Substitutions in a nanobody against a Mesorhizobium serralysin domain

The target is a peptidase M10 serralysin C-terminal domain-containing protein from Mesorhizobium, possibly just one domain of it: MIYGGKGDDRLFGGKGSDEFVFEAQTGNDKVMDFEAGQDTLSISGVMINGTEATVKVLAGRAYQSGKDTVVDLEPGNSITLAKVSFDDFHTHPEHYFSV

The starting nanobody, numbered sequentially along its chain, is: QVQLQESGGGLVQPGGSLRLSCAASGRTDSGGTSGWFRQAPGKGREFVASISWALGLTDYTDSVKGRFTISRDNAKNTMYLQMNNLKPEDTATYYCARSRYPLPLRDPEDYDHWGQGTQVTVSS

Every structure and outcome here is a computed prediction, not a laboratory measurement.

Which binds the target more strongly, the mutant S52->N/S99->G or the starting nanobody, our parent sequence?

Result: The parent is predicted to bind more strongly and is kept. Neither S52 in CDR2 nor S99 in CDR3 touches the target steadily, so contacts do not explain why the mutant cannot be placed reliably.

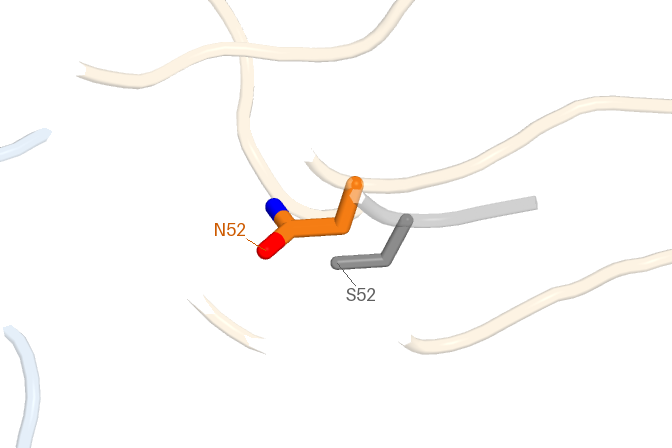
S52->N, with no target residue near enough to draw; close-ups show old side chains gray, new ones orange and target residues blue. Dashes in these pictures mark polar contacts in a single prediction; the description keeps to bonds found in a majority of the models.

How does R100->M/L103->N/E109->V, all in CDR3, affect binding?

Result: Unfavourably; predicted binding suffers. In the parent, R100 rests on the target's Y63, L103 on its F86 and H90, and E109 on its N49. The mutant's position is uncertain. Losing a positive charge, or putting polar asparagine against aromatic rings, could be responsible.

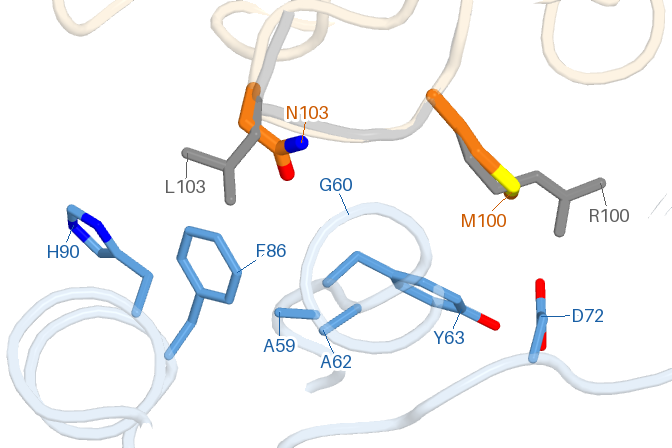
L103->N and R100->M on the parent's pose, near target Y63, D72, F86 and H90.

Does R100->F/D107->H help, hurt or do neither?

Result: It hurts in the prediction. Phenylalanine might stack on the target's Y63, but no dependable pose emerges. Histidine also replaces an aspartate that touches and hydrogen-bonds to the target's N49, so either substitution may be at fault.

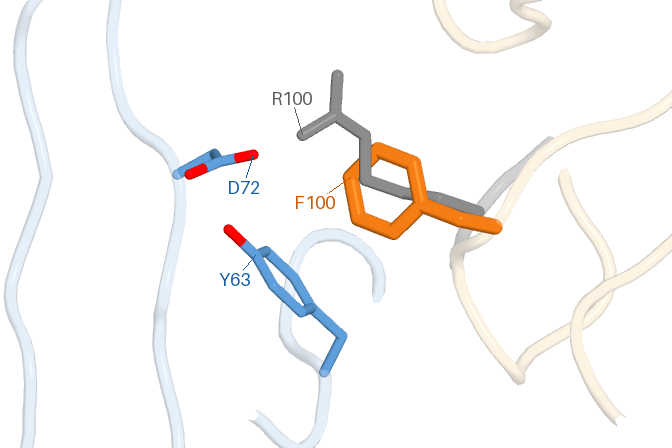
R100->F on the parent's pose, beside target Y63 and D72.

Which is stronger, L55->I/R100->Y/L105->F or the parent sequence?

Result: The parent, as modelled. Its L55, in CDR2, only grazes the target's H90, while L105, in CDR3, lies against the target's G60. The mutant finds no clear placement; perhaps rings at 100 and 105 fit poorly.

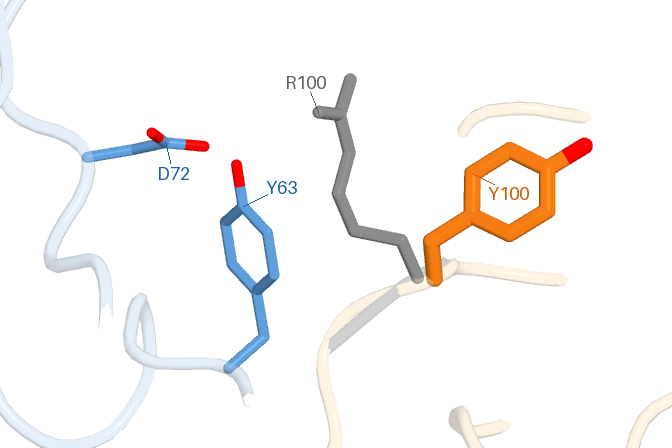
R100->Y on the parent's pose, beside target Y63 and D72.

What is the effect of R100->V/Y101->L?

Result: Predicted binding suffers. Y101, in CDR3, nestles against the target's R61, Y63 and D72 and hydrogen-bonds to D72. Leucine has no hydroxyl for such a bond, and valine lacks arginine's reach and charge, which may explain the unresolved pose.

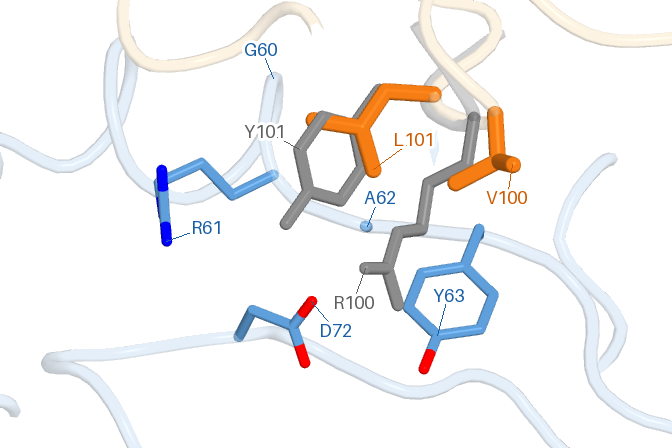
Y101->L and R100->V on the parent's pose, near target R61, Y63 and D72.

Is Y101->R/L105->Y helpful, harmful or neutral?

Result: It is predicted to hurt, and its pose is unreliable. Arginine could in principle pair with the target's D72, but it would also bring positive charge near the target's R61. Tyrosine may be too bulky where leucine meets the target's G60.

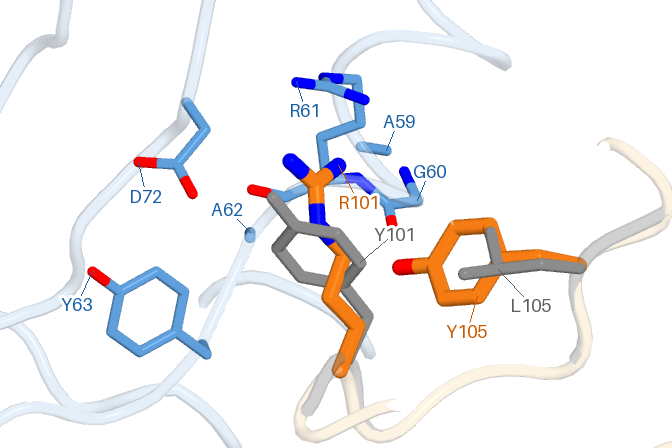
Y101->R and L105->Y on the parent's pose, near target G60, R61, Y63 and D72.

How does Y101->L/L103->F rank against the parent sequence?

Result: The parent is expected to bind more strongly. The mutant again gives up the tyrosine bonded to the target's D72, while enlarging the side chain facing its F86 and H90. With no trustworthy pose, phenylalanine's own effect cannot be judged.

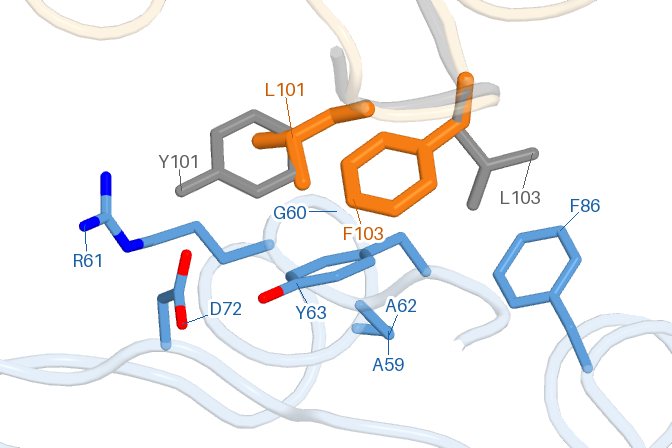
L103->F and Y101->L on the parent's pose, near target Y63, D72 and F86.

What does L103->H/E109->G do to binding?

Result: The computed effect is unfavourable, with no settled pose. Histidine may be too polar for leucine's place on the target's F86 and H90, and glycine leaves no side chain to lean on its N49.

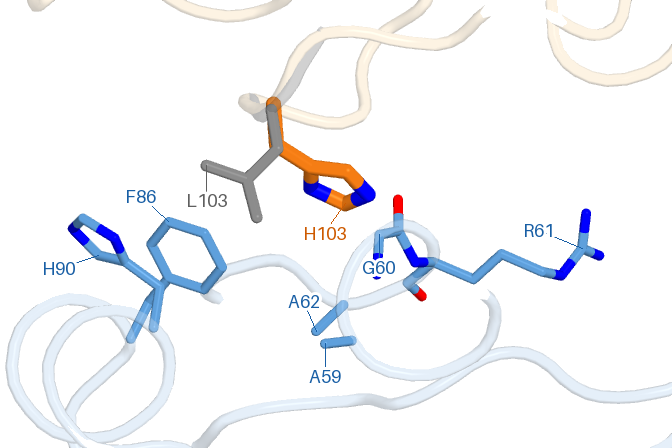
L103->H on the parent's pose, near target F86 and H90.

Does L55->F/P102->F/E109->D help, hurt or change nothing?

Result: It hurts predicted binding. P102 sits against the target's Y63 and F86, and proline also stiffens CDR3, so replacing it may cost both fit and loop shape. The mutant's placement is too uncertain to separate this from the new ring at 55 or the shorter acid at 109.

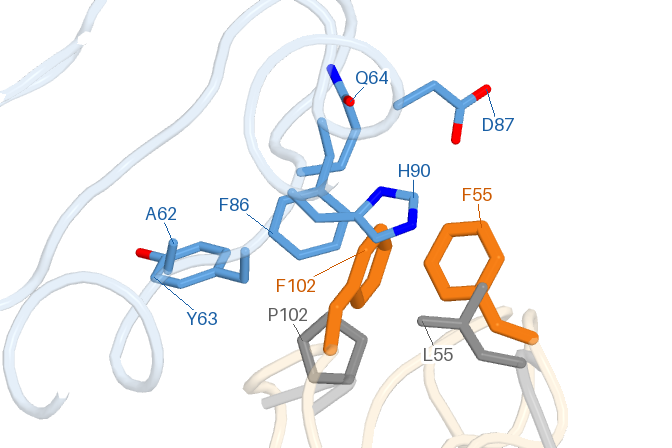
P102->F and L55->F, near target Y63, F86, D87 and H90.

Which binds more strongly, R100->T/P102->R or the parent sequence?

Result: The prediction favours the parent, which is still the starting nanobody. Short threonine may miss the target's Y63, and flexible, charged arginine seems a poor replacement for proline against Y63 and F86. No convincing pose appears.

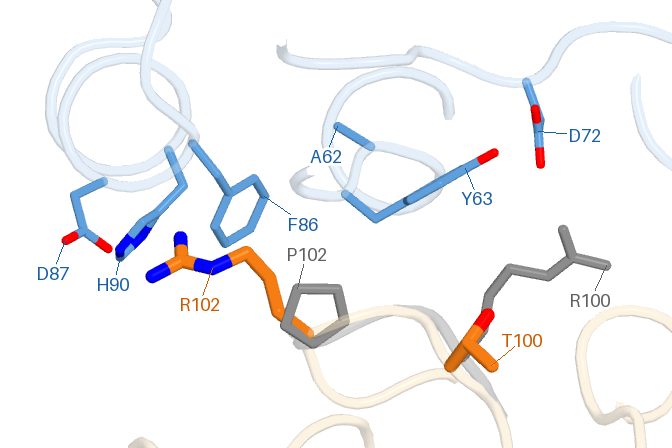
P102->R and R100->T on the parent's pose, near target Y63, D72 and F86.

How does L57->E/R100->K affect binding?

Result: Favourably; predicted binding improves, and this mutant becomes the parent sequence. K100 keeps arginine's contact with the target's Y63 and adds a salt bridge to its D72. Unlike the uncharged replacements, lysine offers both a long hydrocarbon stem and a positive tip. Position 57, in CDR2, has no steady contact before or after, so lysine is the likelier contributor, though it is not tested alone.

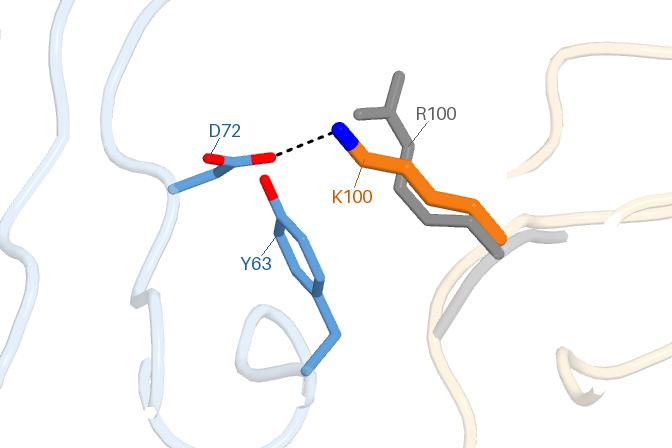
R100->K, beside target Y63 and D72.

Is L55->Y/E109->L helpful, harmful or neutral?

Result: It is predicted to help, and both substitutions carry forward. Where leucine only brushed the target's H90, Y55 lies against F86 and H90 and hydrogen-bonds to D87. A ring bearing a hydroxyl plausibly suits this aromatic patch with an acidic edge. L109 touches the target's N49 as glutamate did, suggesting that this contact needs no charge.

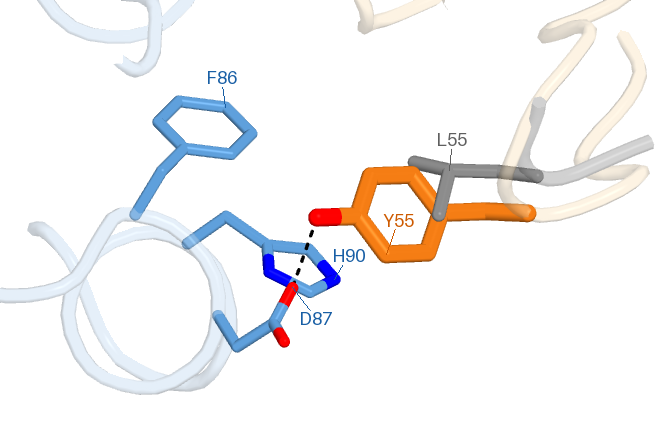
L55->Y, with target F86, D87 and H90.

Which is stronger, Y101->K/P102->V or the updated parent sequence?

Result: The parent, by a large predicted margin, so it stays. The mutant removes the tyrosine ring and the proline that together cover the target's R61, Y63, D72 and F86, and it cannot be placed with confidence. As with arginine earlier, a positive charge at 101 does not appear to make up for such losses.

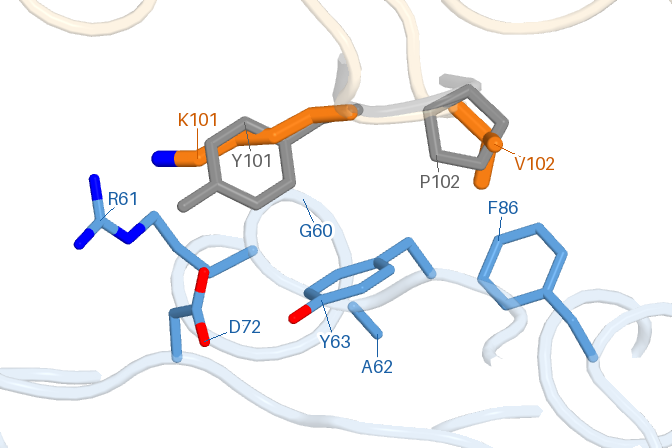
Y101->K and P102->V on the parent's pose, near target R61, Y63, D72 and F86.

What is the effect of T33->A/L103->F/D107->S?

Result: Predicted binding improves, and all three enter the parent sequence. F103 retains leucine's contacts with the target's F86 and H90 and extends to A59, G60 and P93, apparently filling the space between helical segments. Its earlier setback may therefore reflect the accompanying Y101->L or the different parent.

S107 keeps the hydrogen bond to the target's N49 without aspartate's packing, and the binder's E57 now reaches the target's H90. Position 33, in CDR1, has no steady contact either way. The gain belongs to the combination.

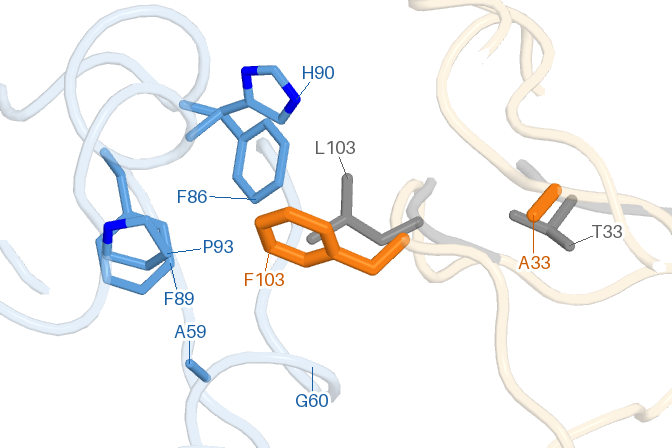
L103->F and T33->A, with target A59, G60, F86, H90 and P93.

Does E57->L/K100->R help, hurt or do neither?

Result: It hurts in the prediction, and the parent stands. Restoring these starting residues removes E57's hydrogen bond and packing with the target's H90. Arginine still rests on the target's Y63 but lacks lysine's salt bridge to D72. Both losses may matter, and positive charge alone seems insufficient at 100.

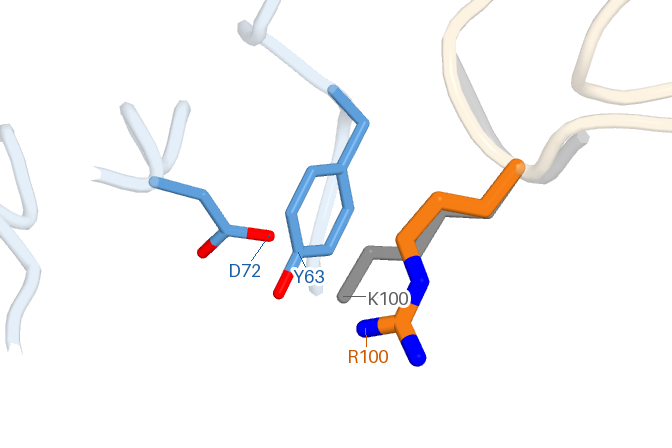
K100->R, beside target Y63 and D72.

How does Y55->F/P102->A rank against the parent sequence?

Result: The parent is predicted to bind far more strongly and is retained. The mutant shifts on the target. F55 leaves F86, H90 and D87 for the target's K56, while A102 leaves Y63 and F86 to touch G60 and form a backbone hydrogen bond with it. The binder's E57 trades H90 for a salt bridge to K56, F103 gains contact with K56 and a backbone bond to G60, and K100 loses its bridge to D72. These new contacts do not appear to compensate. The hydroxyl, the rigid proline or both probably hold the parent's pose in place.

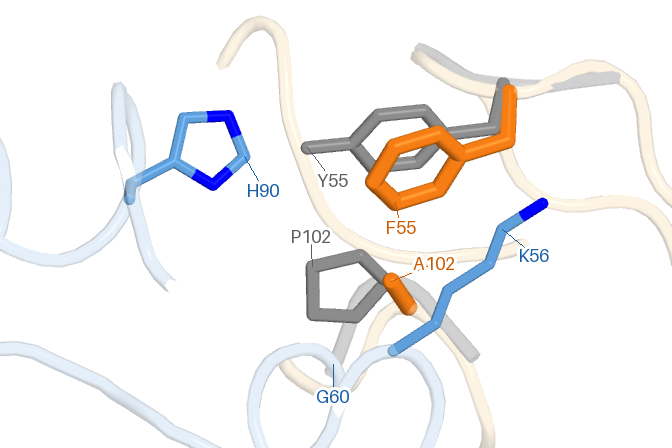
Y55->F and P102->A, with the parent laid onto the new pose, near target K56, G60 and H90.

The best design overall carries T33->A/L55->Y/L57->E/R100->K/L103->F/D107->S/E109->L. It is predicted to bind far better than the start, with moderate confidence in its interface: QVQLQESGGGLVQPGGSLRLSCAASGRTDSGGASGWFRQAPGKGREFVASISWAYGETDYTDSVKGRFTISRDNAKNTMYLQMNNLKPEDTATYYCARSKYPFPLRSPLDYDHWGQGTQVTVSS

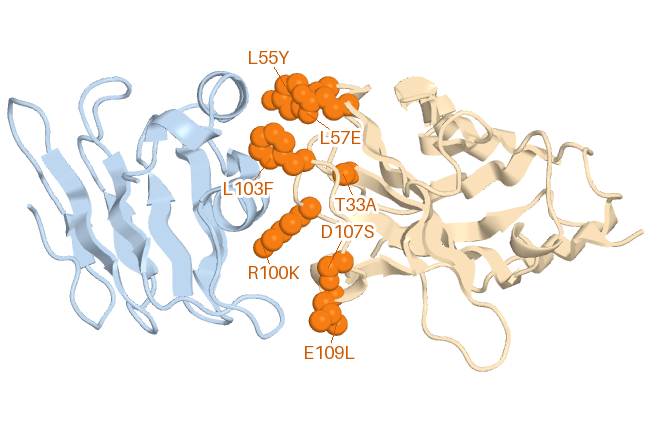
The final complex, with the target pale blue, the binder pale orange and side chains that differ from the start as orange spheres.

What, then, does this target want? The predictions favour a CDR3 core of lysine at 100 and tyrosine at 101, both resting on the target's Y63 and bonding to its D72, followed by proline at 102 against Y63 and F86. On the helical patch around F86 and H90, they favour phenylalanine at 103, tyrosine at 55 with its bond to D87, and glutamate at 57 bonding to H90. At the edges, the binder's L105 covers G60, its small polar S107 and nonpolar L109 meet N49, and its acidic D110 pairs with R61.

The predictions argue against replacing Y101 or P102, and against uncharged residues at 100, polar ones at 103, rings at 105 or losing the hydroxyl at 55. Because every mutant combines substitutions, each of these preferences remains an inference.